Biochemist: The target is an HTH domain-containing protein from a Chloroflexota bacterium, possibly just one domain of it: MARDTIRAVRLVYLYDLLKQEPQSIRDLALQCGVSNDTITRDLVDLQLAPMCLRLRALDGRWTVAEERDG

The starting nanobody, numbered sequentially: QVQLVETGGGLVQPGGSLRLSCTASGFNFSDHFRTWYRQAPGKQRELVAVISTDGSYTNYTDSVRGRFTISRDNTKNMVYLQMNSLKPEDTAVYYCNVFDEDSWGQGTQVTVSS

A model of the two together, with the target as the first chain:
Amino acid sequence: MARDTIRAVRLVYLYDLLKQEPQSIRDLALQCGVSNDTITRDLVDLQLAPMCLRLRALDGRWTVAEERDG
Amino acid sequence: QVQLVETGGGLVQPGGSLRLSCTASGFNFSDHFRTWYRQAPGKQRELVAVISTDGSYTNYTDSVRGRFTISRDNTKNMVYLQMNSLKPEDTAVYYCNVFDEDSWGQGTQVTVSS
């Protein structure tokens, strides 16, 4: 099983989770079965190229940010 | 109480270099990812660079990749941003922070005159 495939599946899963509701790094780590550091790296990578997702945190809970207009 | 203090900003010519420093008091952040953000007038604050707890992972926004280097010294609770080949587009107030925190210092002004 390729390690890059496992991460790619996790990144898709993270995106789906973040669209559903705001979630803490701890909760995301539990749901993905990985460490908090792994989730933190994933959240950074999702925001940078090439993914360029707009994410935000409020009170330690991460979600997909809406466009500036709403 | 956490206090984040950014230093090292200033006025430089295009192509110049600056080294920003971030001091943190009140807590030891050696077990946290550390970040630099910047905010130009009239723009939203943007992530510039991030470094993991032990420094083994770093990442950057595309516009600074290859020019800026984030580093940390956990024994001094310090984070740095080495900025080389500065461009007028880098003009902004720079903030250091702890990933997943929403608490900000005053920042340090970087101005690259054209």

Structural biologist: All structures and binding outcomes here come from computation, not from experimental measurement.

Biochemist: What do S52G and S56G do together in the nanobody's CDR2?

Structural biologist: They are predicted to be neutral, so the starting design remains the template. S52 has no steady contact and S56 only grazes target R41. The glycines make no lasting contact, so there seems little to lose.

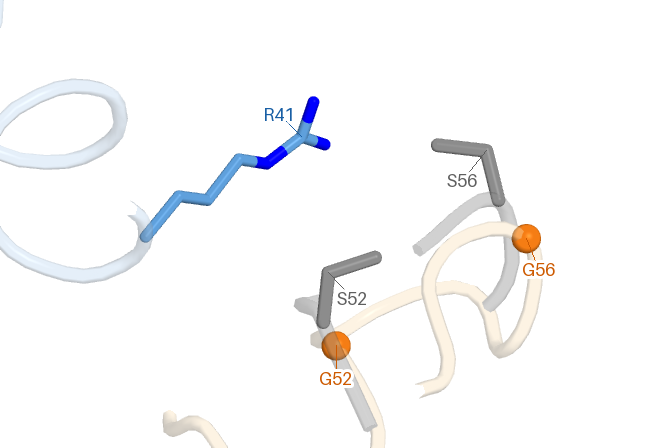
S52G and S56G near target R41, with old side chains gray, new ones orange and target residues blue. Dashes in these pictures mark polar contacts in a single prediction; the text counts only contacts that most of the models share.

Biochemist: And D100G, in CDR3?

Structural biologist: Computed binding goes up, and this mutant becomes the template. D100 packs against target I25 and hydrogen-bonds to W62, whereas glycine just brushes A57 and W62. Binder F99 also loses I25. Lost contacts don't explain a gain, but the aspartate may be costly to accommodate there.

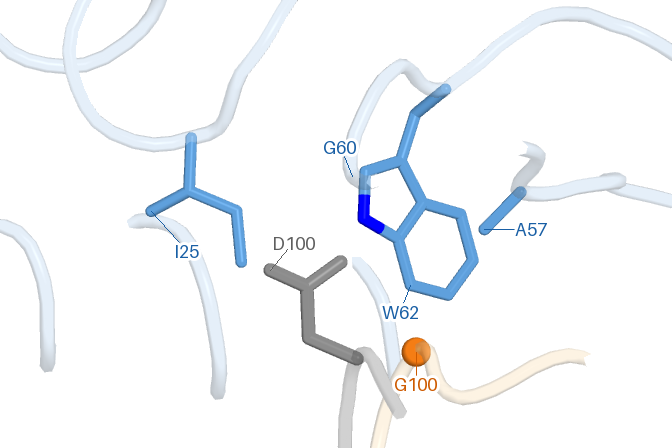
D100G with target I25, A57, G60 and W62.

Biochemist: What about Y57H in CDR2?

Structural biologist: It is predicted to destabilize the complex greatly, and is dropped. Y57 lies against target R41 and hydrogen-bonds to D45. The shorter histidine might not reach that far, but the mutant has no reliable pose to inspect.

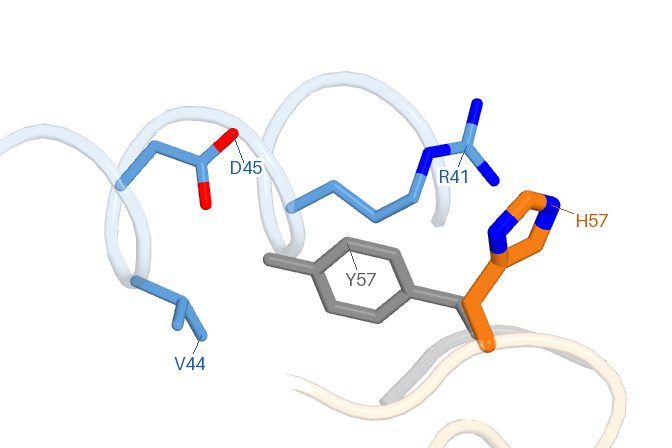
Y57H laid onto the earlier pose, with target R41, V44 and D45.

Biochemist: How does F33W fare in CDR1?

Structural biologist: Computed binding is essentially unchanged, so F33 stays. Both rings rest on target D37, T40 and R41. Tryptophan adds a hydrogen bond to D37, with no evident net benefit.

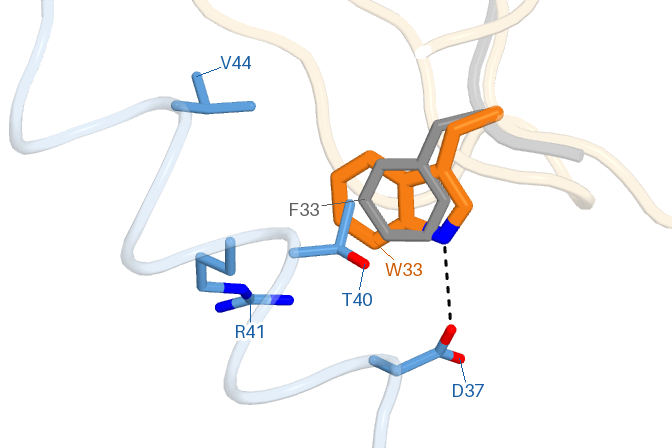
F33W with target D37, T40, R41 and V44.

Biochemist: And F33Q?

Structural biologist: That is a poorer predicted binder, and we keep the template. No trustworthy pose emerges, so I can only infer that a flexible, polar glutamine cannot replace the ring's packing on target D37, T40 and R41.

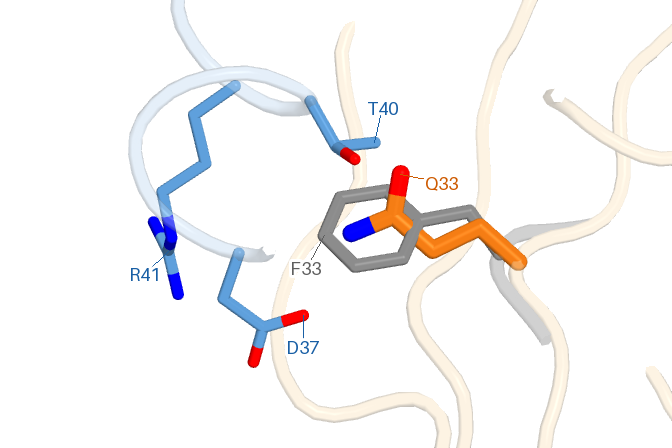
F33Q with target D37, T40 and R41.

Biochemist: What if Y57H is combined with F99V in CDR3?

Structural biologist: The pair is predicted to stabilize the complex and gives us a new template. The pose shifts. H57 gives up tyrosine's bond to target D45, hydrogen-bonds to the side chain and backbone of D37, and packs along D37, T40, R41 and V44. Where F99 covered target T40, L43, V44 and W62, valine touches L55 and W62. Binder F33 leaves D37 and R41 for L43, V44 and W62.

Biochemist: Why would the histidine behave differently now?

Structural biologist: Perhaps the small valine lets F33 take over that hydrophobic patch, freeing D37 for H57. F99V is not seen alone, so the credit belongs to the pair.

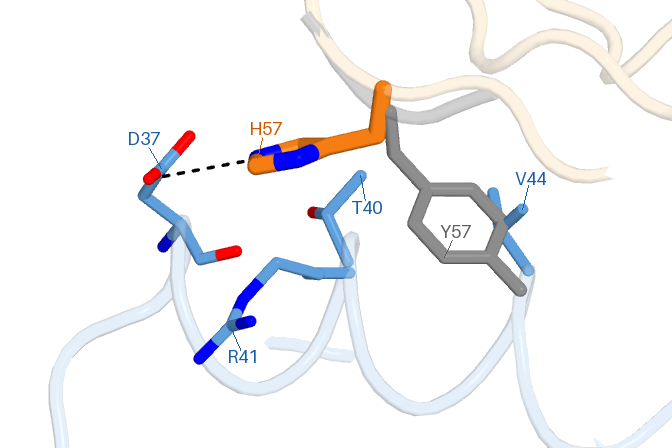
Y57H with target D37, T40, R41 and V44, the old binder laid onto the new pose.

Biochemist: What happens with V99K and G100F?

Structural biologist: Computed binding goes down, and neither is kept. V99 sits on target L55 and W62, with G100 skimming L55 to A57. The mutant docks differently, K99 meeting target Y13 and F100 meeting V9 and Y13. Charge, bulk or both could displace the loop.

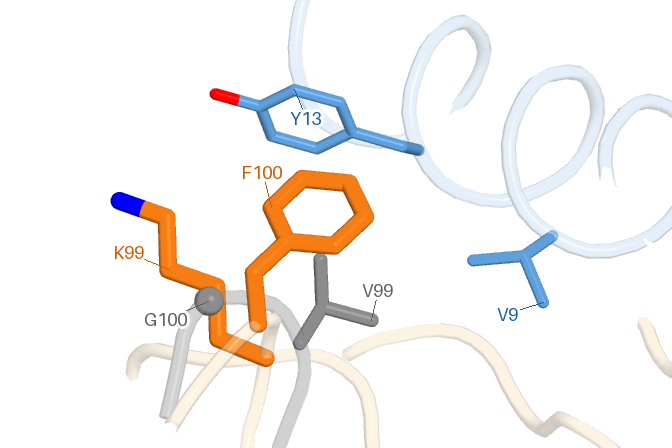
V99K and G100F with target V9 and Y13, the old binder laid onto the new pose.

Biochemist: And V50I with S56A, both in CDR2?

Structural biologist: These are predicted to be neutral, leaving the template as it is. Isoleucine keeps valine's contact with target V44 and also reaches Q47, while alanine loses serine's faint touch on D37. An extra methyl group at 50 appears to fit.

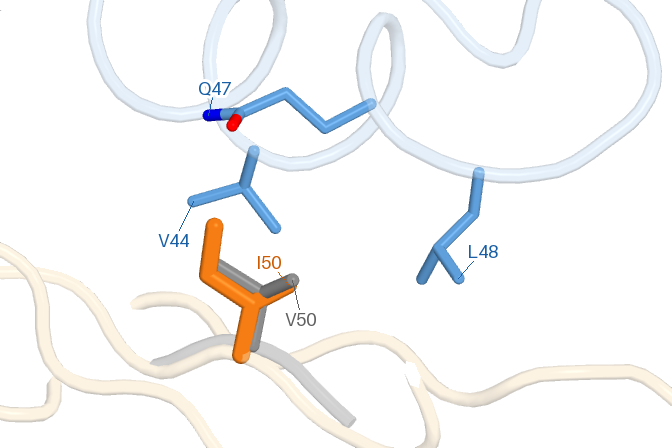
V50I with target V44, Q47 and L48.

Biochemist: How about V50T with G100D?

Structural biologist: This mutant is a much poorer predicted binder and is set aside. Threonine keeps target V44 and adds Q47, but brings a hydroxyl to a hydrophobic contact. Aspartate presses on target R56 and A57, which glycine only skims. Either substitution could be responsible.

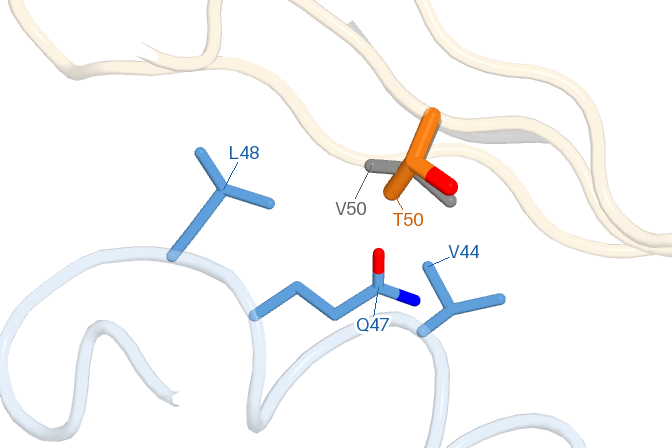
V50T with target V44, Q47 and L48.

Biochemist: What does G100F do alone?

Structural biologist: It is predicted to be strongly deleterious, so glycine stays. The ring packs on target R56, and binder D102 gains a salt bridge to R68, but binder H57 loses its packing and backbone hydrogen bond with D37. Bulk here may lever the nanobody away from those contacts.

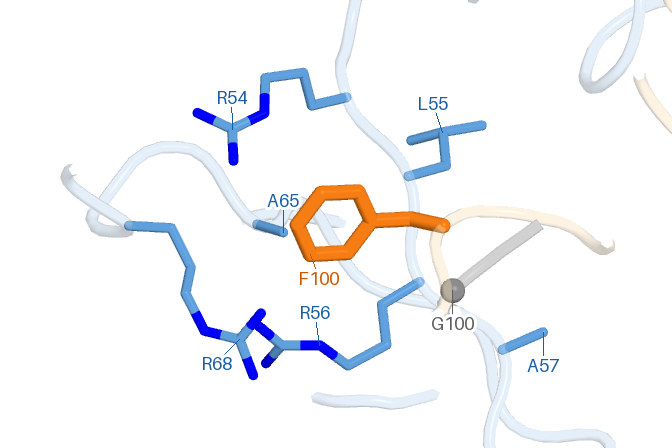
G100F with target R54, L55, R56, A57, A65 and R68.

Biochemist: And G100N?

Structural biologist: Computed binding goes down, though less steeply, and the template stands. Asparagine also leans on target R56, and binder V50 picks up L48. Those added contacts don't explain the drop; possibly the loop needs glycine's flexibility or close approach to the target strand.

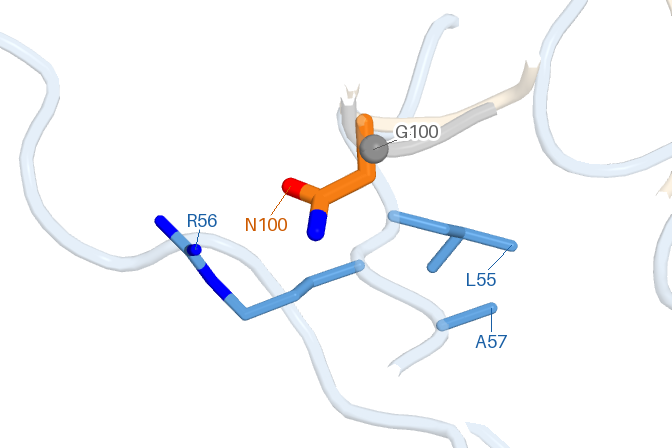
G100N with target L55, R56 and A57.

Biochemist: What about F33M?

Structural biologist: It is predicted to destabilize the complex and is not carried forward. Methionine retains target L43, V44 and W62 but loses T40. Binder V50 gains L48 and D102 pairs with R68, apparently without compensating. A rigid ring probably fills this site better.

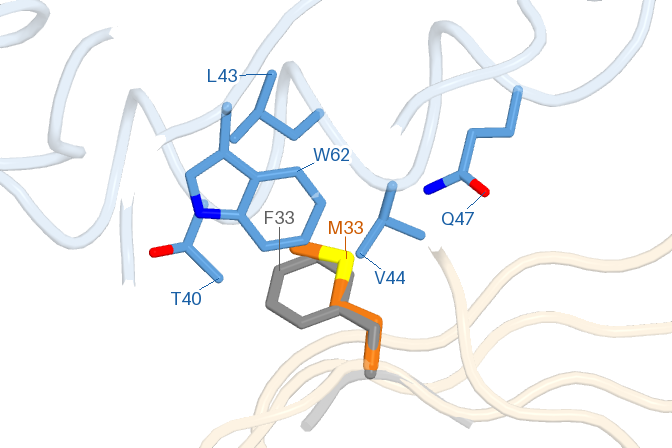
F33M with target T40, L43, V44, Q47 and W62.

Biochemist: And D102W in CDR3?

Structural biologist: That substitution is predicted to be beneficial and joins the template. D102 has no steady partner, whereas tryptophan packs against target R54 and D69. Binder V99 gains Q47, and the G100 backbone now hydrogen-bonds to that of target L55. The broad indole may anchor CDR3 along the strand, and it removes a negative charge near D69.

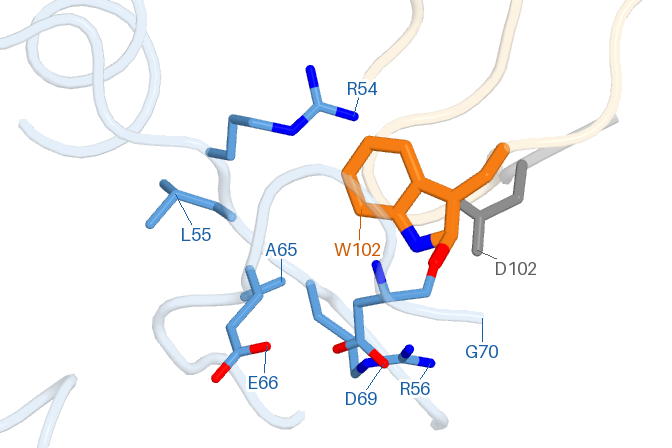
D102W with target R54, L55, R56, A65, E66, D69 and G70.

Biochemist: How does F33W do on this template?

Structural biologist: Computed binding falls sharply, so it is discarded. The pose shifts, and tryptophan leaves target L43, V44 and W62 for D37 and R41, keeping T40. It hydrogen-bonds to D37, while binder H57 loses that residue. New framework contacts, binder Y37 to target Q47 and binder Q44 to R54, don't make up for it. Tryptophan seems tolerated in the earlier pose but too large for phenylalanine's present site.

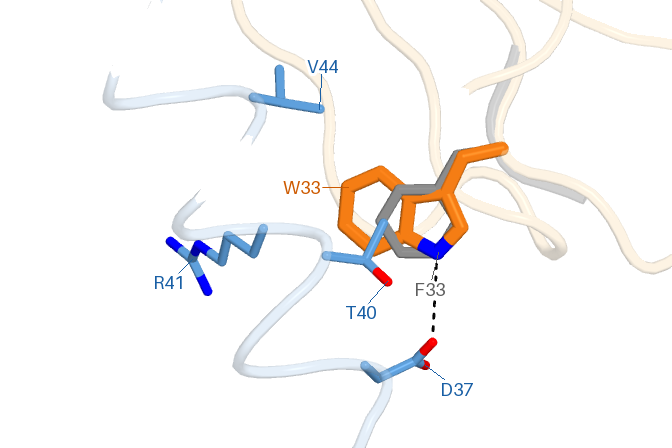
F33W with target D37, T40, R41 and V44, the old binder laid onto the new pose.

Biochemist: What about V50Y?

Structural biologist: It makes a far poorer predicted binder, and valine stays. Tyrosine extends beyond target V44 to L48 and D45, hydrogen-bonding to the latter. But the pose moves: binder F33 loses L43 and W62, and H57 loses the D37 backbone. The ring probably needs more room than valine or isoleucine.

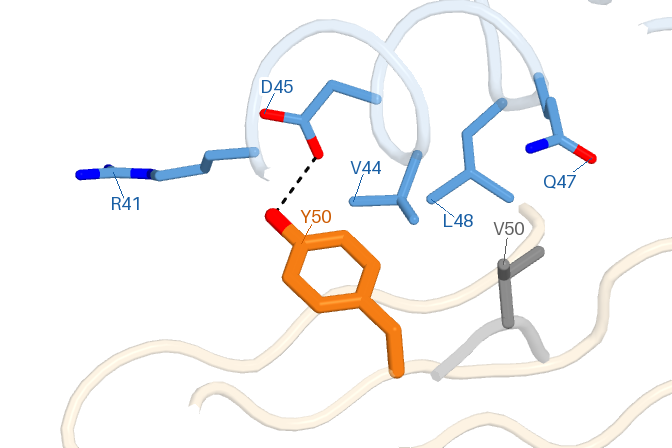
V50Y with target R41, V44, D45, Q47 and L48.

Biochemist: And G100E?

Structural biologist: It is predicted to destabilize the complex severely, and the template is unchanged. Glycine's backbone bond to target L55 gives way to glutamate packing on I25. In the shifted pose, binder F33 retreats from L43, V44 and W62 to D37 and R41. Again, a side chain here seems hard to accommodate.

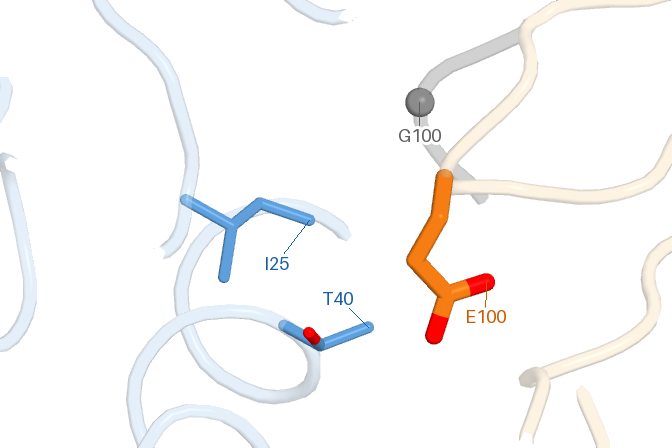
G100E with target I25 and T40, the old binder laid onto the new pose.

Biochemist: What does V99F do?

Structural biologist: Computed binding goes down a long way, so it is not adopted. Valine fits against target Q47, L55 and W62, while the mutant yields no dependable pose. The restored ring might compete with binder F33 for the same patch, though that is conjecture.

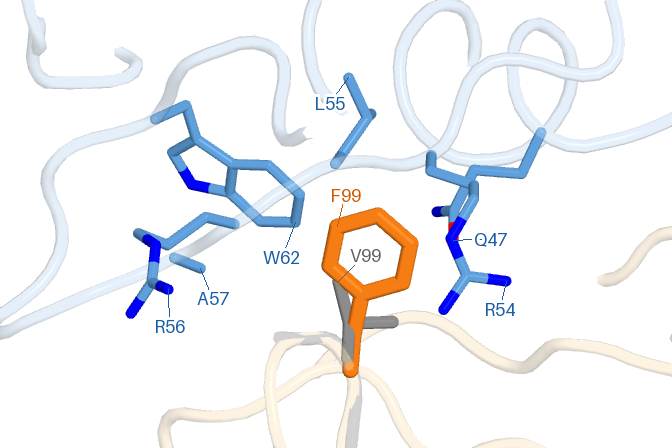
V99F laid onto the earlier pose, with target Q47, R54, L55, R56, A57 and W62.

Biochemist: Which design comes out best overall?

Structural biologist: The one carrying Y57H, F99V, D100G and D102W. It is a far better predicted binder than the start, with a moderately confident interface.

Its sequence is: QVQLVETGGGLVQPGGSLRLSCTASGFNFSDHFRTWYRQAPGKQRELVAVISTDGSHTNYTDSVRGRFTISRDNTKNMVYLQMNSLKPEDTAVYYCNVVGEWSWGQGTQVTVSS

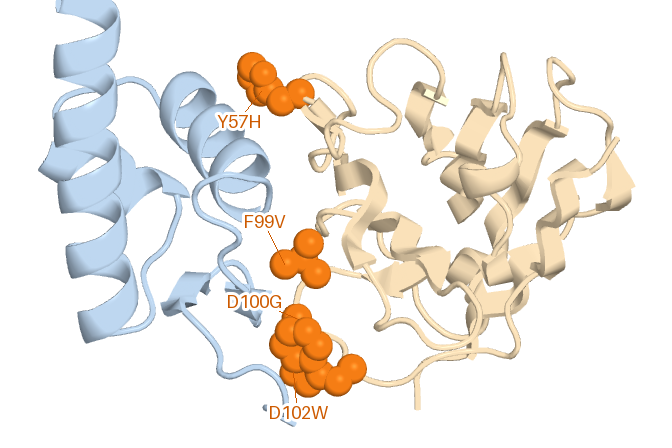
The final complex, with the target pale blue, the binder pale orange and side chains that differ from the start as orange spheres.

Biochemist: So what does this target want from a binder?

Structural biologist: The predictions favor phenylalanine at binder position 33, covering target T40, L43, V44 and W62, with a small aliphatic residue at 50 against V44. They favor histidine at 57, bonded to target D37, in combination with valine at 99 against Q47, L55 and W62. Glycine at 100 lets the backbone pair with target L55, and tryptophan at 102 covers R54 and D69. Binder L47 and N59 also touch target L48, with N59 bonding to D45, though neither is varied.

In this pose, the predictions argue against side chains at 100, aromatic rings at 50 or 99, and larger or more flexible replacements at 33. Extra contacts tend not to pay when they dislodge binder F33 or H57, and a substitution's effect can change once the pose moves.